The starting design is a 65-residue minibinder set against the radical SAM core domain of mitochondrial lipoyl synthase from Medicago truncatula.

Target sequence: ETGTATATIMILGDTCTRGCRFCNVKTSRTPPPPDPDEPTNVAEAIASWGLDYVVITSVGRDDLPDQGSSHFTETVQKLKILKPSILIEALVPDFRGNAECVEKVSKSGLDVFAHNIETVEELQSAVRDHRANFNQSLDVLRMAKDYAPAGTLTKTSIMLGCGETPDQIVKTMEKVRAAGVDVMTFGQYMRPSKRHMPVSEYITPEAFEKYQTLGMEMGFR

Starting binder sequence: FEVRIRVEDDPDPDYYRVEVTVIVNNKRGERLEERARQRVRKGLPEYQVPLRIDGFRFIVTYRIN

Predicted starting complex, target first:
Amino acid sequence: ETGTATATIMILGDTCTRGCRFCNVKTSRTPPPPDPDEPTNVAEAIASWGLDYVVITSVGRDDLPDQGSSHFTETVQKLKILKPSILIEALVPDFRGNAECVEKVSKSGLDVFAHNIETVEELQSAVRDHRANFNQSLDVLRMAKDYAPAGTLTKTSIMLGCGETPDQIVKTMEKVRAAGVDVMTFGQYMRPSKRHMPVSEYITPEAFEKYQTLGMEMGFR
Amino acid sequence: FEVRIRVEDDPDPDYYRVEVTVIVNNKRGERLEERARQRVRKGLPEYQVPLRIDGFRFIVTYRIN
């Protein structure tokens, strides 16, 4: 059987500076330094693979002065030079809300600026690292929409089954749409290990479809 | 770049067994093939599987209709 698939490529190493309760990524306050050759190597590889759409993402890099924004920007720019027709989604961290970082990435030539809020407003502190917060993440998405060339999409995602209620989901969707976000996707939280937060609920296919329909009514694409 | 997805029922009726095959040609013209298997809950809007191909870390996001 064949389905639609999207490839996501990880940059900036395998070690995150944050410790979100849902995430299985290795953590350290002092990750290894970035590989200066990585943007070139990633861009050349992706271009050689013949992808029409790619997602580029990273772990959290609070140890870097620019939060990794130059690394993202260089990767996107190099890839667009090698394959001008490719569509690029950059799935970025919150950059600590830094407008210069958001502007740089938003103007890099990407087609989709994505930043995940991960959960509903009410569960942020329970799910995300203490340095992450709902309003900062929405500000990042709002700034990205403002800085980016016309036609660039903004995107976010949340995981369901973390203890949220349907009313909390709807309220979060409203706030996300009010920030001008174009695309919102929903997933099911799956526990990586027993040391991570437990799954509160497995969401039914019907519930996912209901949220998808509601999102279209709100103007999400 | 090519993705093939094979889906089978799991003994638990709420789950699928899935094999994702990714086939790429690297810049040297070599055809590389990697496979990943996972057990996934039915009815989700999308699924993800990590893979390593040519030294790069991938996450393949796919859907089952």

Every structure and effect described here is computed from a model of the interface, not measured.

The binder's fifth strand lies alongside a target strand, with binder R57, I59, T61 and R63 making backbone hydrogen bonds to target M10, T8, T6 and T4. Binder F1, V24, F56 and F58 gather around W49 on a target helix, and binder K27 forms a salt bridge with target E44. In a second patch, binder R41, L44 and P45 rest on target Y202, Q188 and F208. Each mutant is compared with the parent sequence, meaning the best design so far.

The first swap is G43Y, at a binder loop glycine that only grazes target P205. For the G43Y variant, predicted binding affinity declines sharply. The mutant cannot be placed on the target with confidence, so there are no new contacts to read. The loop may need glycine's backbone freedom, or there may be no room for a large side chain. G43 stays.

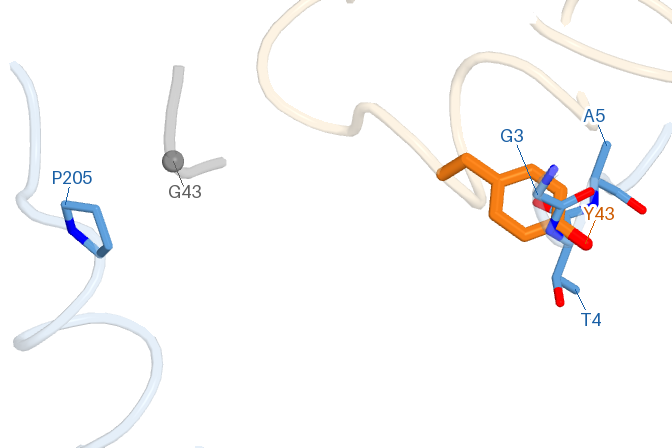
G43Y overlaid on the parent's pose near target G3, T4, A5 and P205, with the old side chain gray, the new one orange and target residues blue. Each close-up shows one of several predicted models, with close polar atoms joined by dashes; the text follows the consensus of the predictions, so the two can differ.

F58V changes a fifth-strand phenylalanine that lies against target A7, I9 and W49. Status of F58V: predicted affinity improved over the parent sequence. Valine keeps A7 and W49 and gives up I9, while binder I53 now reaches target W49. A smaller aliphatic group probably eases crowding around the tryptophan. F58V is carried forward.

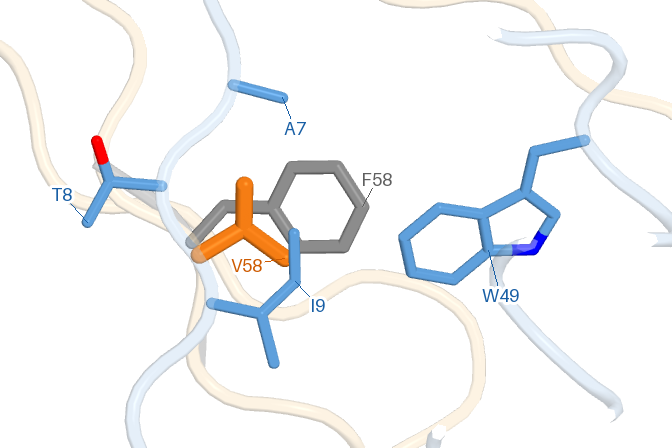
F58V with target A7, T8, I9 and W49.

On the same strand, F56G removes a ring that sits against target N41, V42, A45 and W49. Bottom line on F56G: much poorer predicted binding. Glycine makes no lasting contact with the target. The likely cost is an uncovered, largely nonpolar helix face, perhaps along with a floppier binder strand. The parent sequence keeps F56.

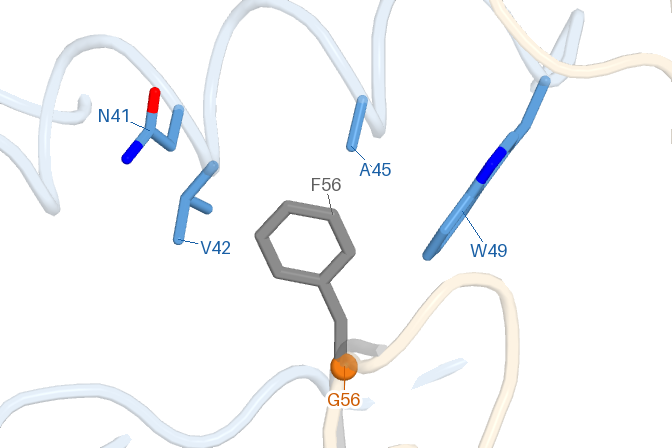
F56G with target N41, V42, A45 and W49.

P45L replaces the binder loop proline that rests on target F208. Basically, P45L pushes modelled binding downward. Leucine finds no consistent partner on the target, although it is hydrophobic too. Proline restricts the backbone, so it may hold this loop in a shape that suits the site. The swap is dropped.

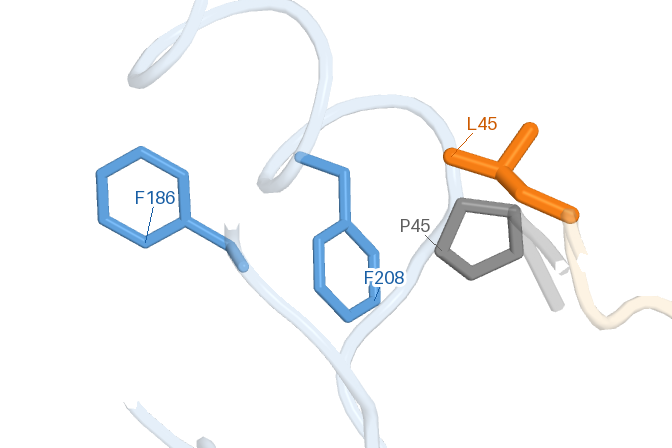
P45L with target F186 and F208.

The next mutant carries I5D, in the binder's first strand, where the isoleucine shares a backbone hydrogen bond with target E1. Provided I5D is present, the binder's hold on the target is expected to loosen greatly. No reliable bound arrangement emerges. A backbone bond needs no particular side chain, so the cause may be aspartate's poor fit to strands, or repulsion from target E1. I5 is retained.

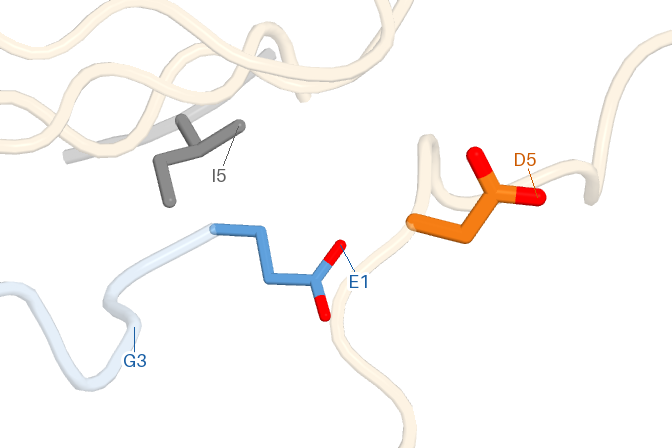
I5D overlaid on the parent's pose near target E1 and G3.

F56N puts a small amide in place of the binder ring that covers target N41, V42, A45 and W49. For the F56N variant, computed affinity declines. Asparagine touches only W49. That remnant may explain why the loss is milder than with glycine, and both mutants suggest that this helix face prefers a broad hydrophobic partner. F56 remains.

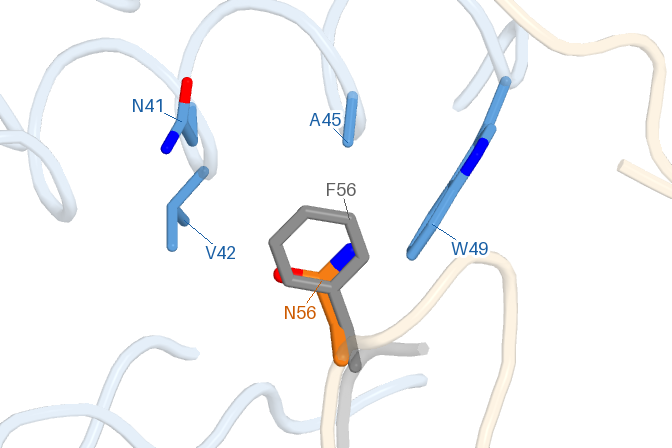
F56N with target N41, V42, A45 and W49.

I59L alters a fifth-strand residue whose backbone pairs with target T8. Status of I59L: predicted affinity roughly retained from the parent sequence. Leucine makes the same hydrogen bond. Since the contact runs through the main chain, moving a branch on the side chain probably matters little. The parent sequence keeps I59.

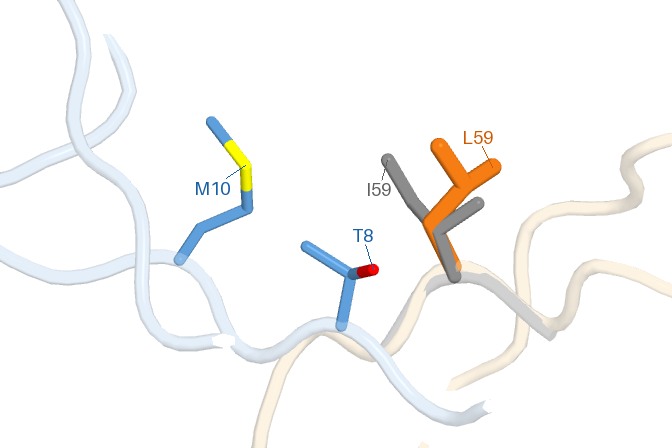
I59L with target T8 and M10.

N25Y sits in the binder's second strand, where asparagine just brushes target S48 and W49. Bottom line on N25Y: modelled binding essentially unaffected. Tyrosine is similarly marginal to both residues. The position seems too peripheral for a larger side chain to add useful packing, and the swap is not kept.

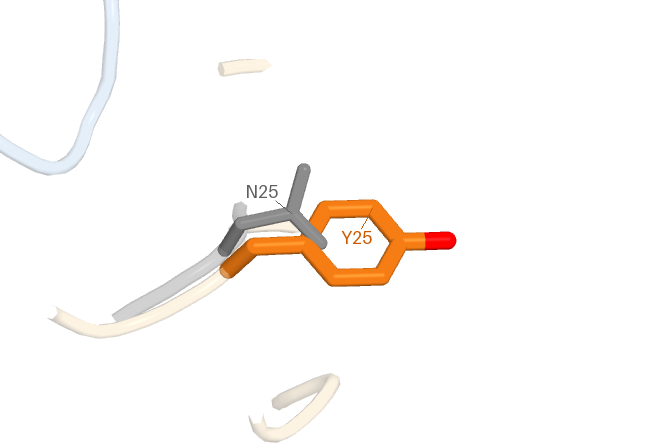
N25Y, with no target residue near enough to be drawn.

V3Y changes a first-strand valine that touches target A5 and pairs its backbone with target G3. Basically, V3Y pushes predicted binding upward. Tyrosine lies across target G3, T4 and A5 and hydrogen bonds to the G3 backbone. Elsewhere, binder I5 gains packing with target G3, binder Y62 meets target A5, and binder R63 recovers its backbone bond to target T4. These small target residues leave their main chain accessible, and a flat ring with a polar tip may help settle it against the binder. V3Y joins F58V in the parent sequence.

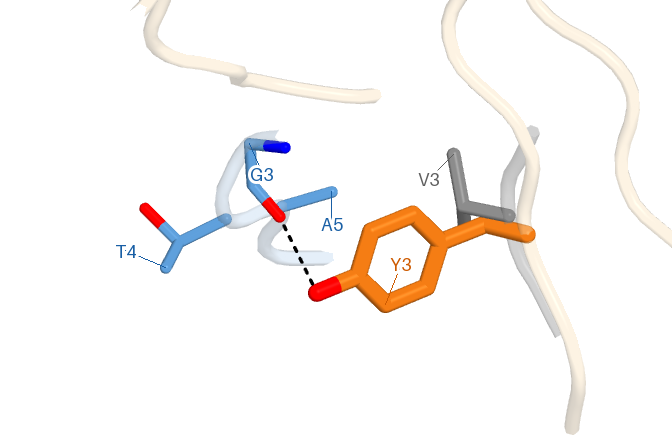
V3Y with target G3, T4 and A5.

P45L is now made in this updated parent sequence, where the proline still sits on target F208. With P45L present, the binder's hold is predicted to loosen. This time leucine keeps the F208 contact, but binder I5 and Y62 lose their packing against target G3 and A5. Touching F208 is apparently not enough, which fits the idea that proline's loop geometry helps position other parts of the binder. P45 stays.

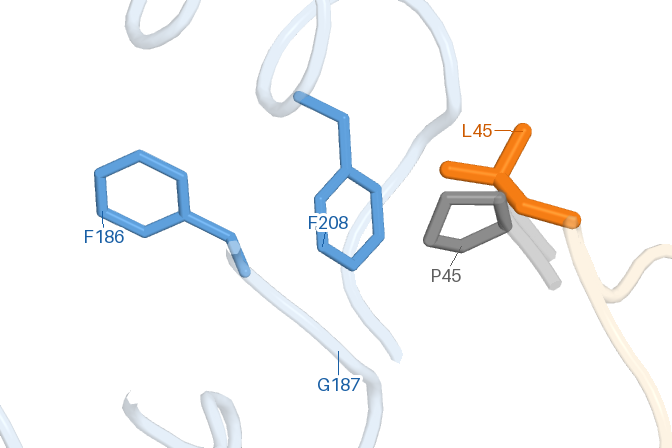
P45L with target F186, G187 and F208.

Y3W exchanges the binder tyrosine that spans target G3, T4 and A5 and bonds to the G3 backbone. For the Y3W variant, predicted affinity falls. Tryptophan covers the same residues without that hydrogen bond, and the backbone link between binder I5 and target E1 also disappears. The bulkier ring, lacking a hydroxyl, may fit this stretch less well. Y3 is kept.

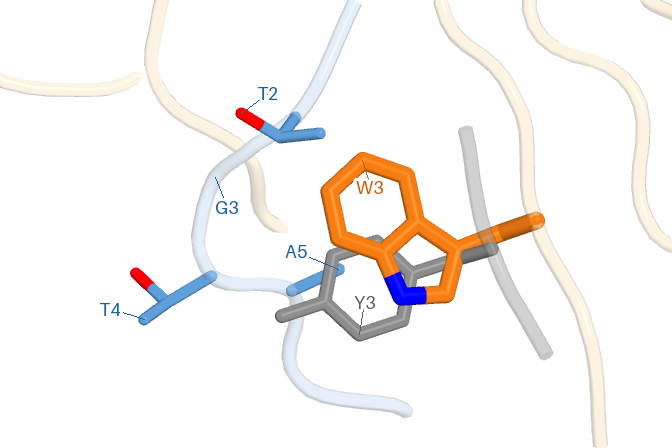
Y3W with target T2, G3, T4 and A5.

V58L lengthens the fifth-strand valine that contacts target A7 and W49. Status of V58L: computed affinity about level with the parent sequence. Leucine trades A7 for target I9 and keeps W49. Binder D54 gains packing and a hydrogen bond with target W49, and binder I59 meets target M10. In return, binder I53 leaves W49, and binder Y3 and R57 lose their hydrogen bonds to the backbones of target G3 and M10. The gains and losses plausibly cancel, and V58 remains.

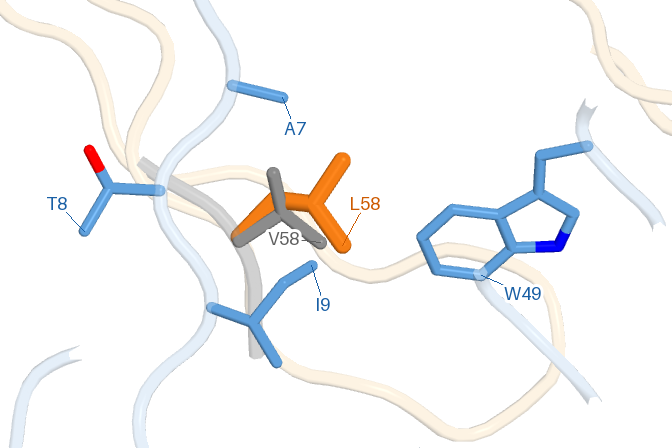
V58L with target A7, T8, I9 and W49.

Y3E puts a flexible acid where the binder's tyrosine lies over target G3, T4 and A5. Bottom line on Y3E: poorer predicted binding. Glutamate contacts only A5 and does not bond to the G3 backbone. It probably lacks the flat surface to cover this segment, and its carboxylate cannot donate a hydrogen bond as a hydroxyl can. The swap is set aside.

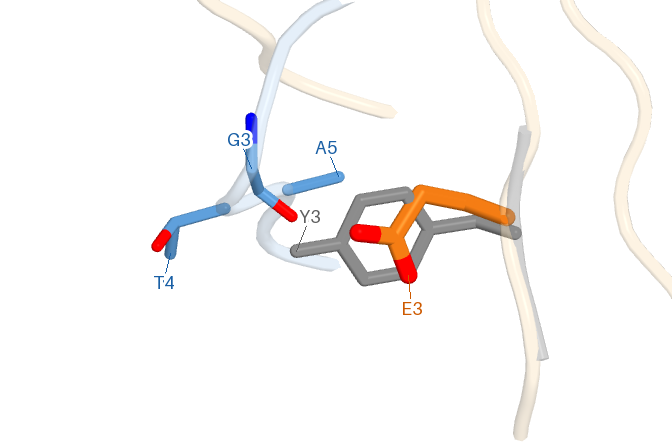
Y3E with target G3, T4 and A5.

F1M changes the binder's N-terminal loop residue, which nestles against target A7, W49 and L51 and makes a backbone hydrogen bond with W49. Basically, F1M moves computed binding upward. Methionine gives up A7, keeps the other contacts and adds a backbone bond to target G50. Its flexible side chain may let the terminus sit more comfortably. Meanwhile, binder Y3 loses its bond to target G3 and its contact with target T4, and binder I5 loses its bond to target E1, so those interactions appear dispensable here. F1M enters the parent sequence.

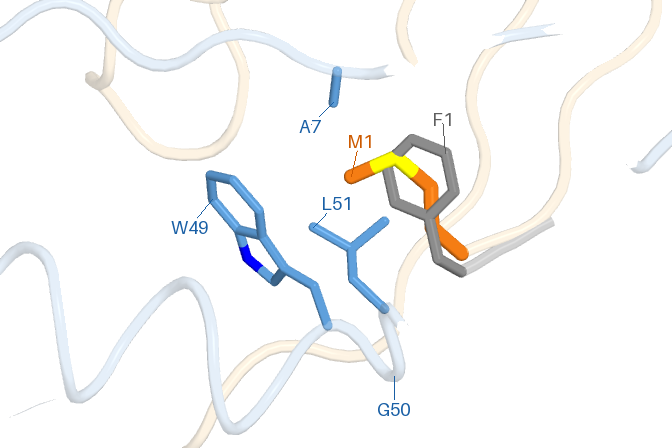
F1M with target A7, W49, G50 and L51.

G43L places a branched side chain on the binder loop glycine at the fringe of target P205. Provided G43L is present, the binder's hold is expected to loosen severely. The prediction gives no trustworthy placement for this mutant. Leucine and tyrosine fare alike here, which suggests a problem of space or backbone shape, though the contacts cannot say which. G43 is retained.

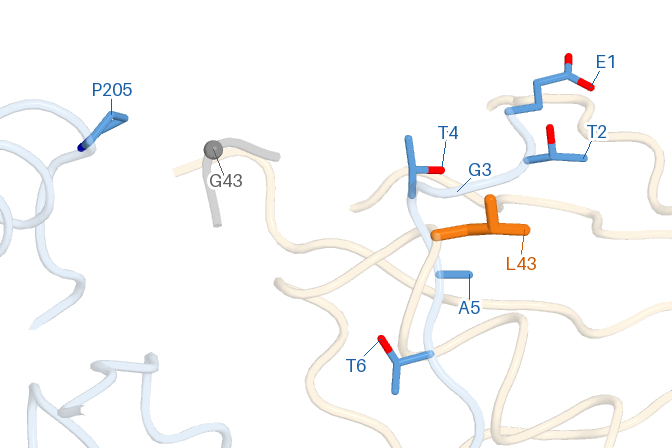
G43L overlaid on the parent's pose near target E1 through T6 and P205.

The best design of the series carries F1M, V3Y and F58V. Its predicted binding ranks far above that of the starting design, and its interface is modelled with confidence.

Final binder sequence: MEYRIRVEDDPDPDYYRVEVTVIVNNKRGERLEERARQRVRKGLPEYQVPLRIDGFRVIVTYRIN

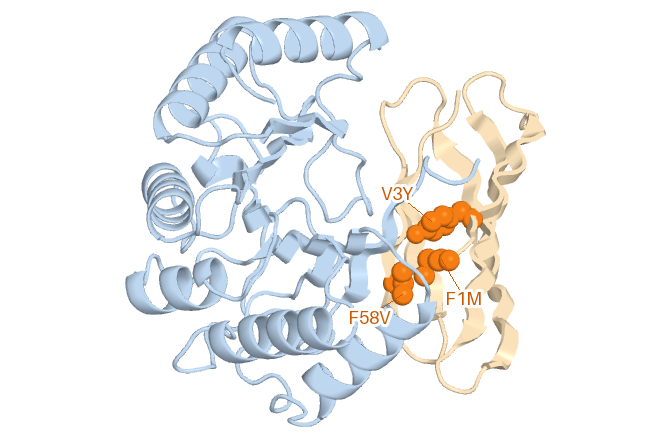
The whole final complex, with the target pale blue, the binder pale orange and the side chains changed by F1M, V3Y and F58V as orange spheres.

The predictions favor a binder that pairs a strand with target T6, T8 and M10 and surrounds target W49 with hydrophobic side chains of suitable size. Binder position 56 does best with phenylalanine across the target helix, while position 58 prefers valine or leucine to that ring, and position 1 prefers methionine. At binder position 3, tyrosine outranks valine, tryptophan and glutamate. In the final model it rests on target A5 and hydrogen bonds to the backbone of target A7, so a ring with a polar tip may matter more than any one bonding partner.

The predictions also favor keeping binder G43, P45 and I5, probably in part for the backbone shapes they support. They argue against bulk at 43, leucine at 45, an acid at 3 or 5, and a small or polar residue at 56. Binder positions 25 and 59 accept the swaps tried with little predicted change.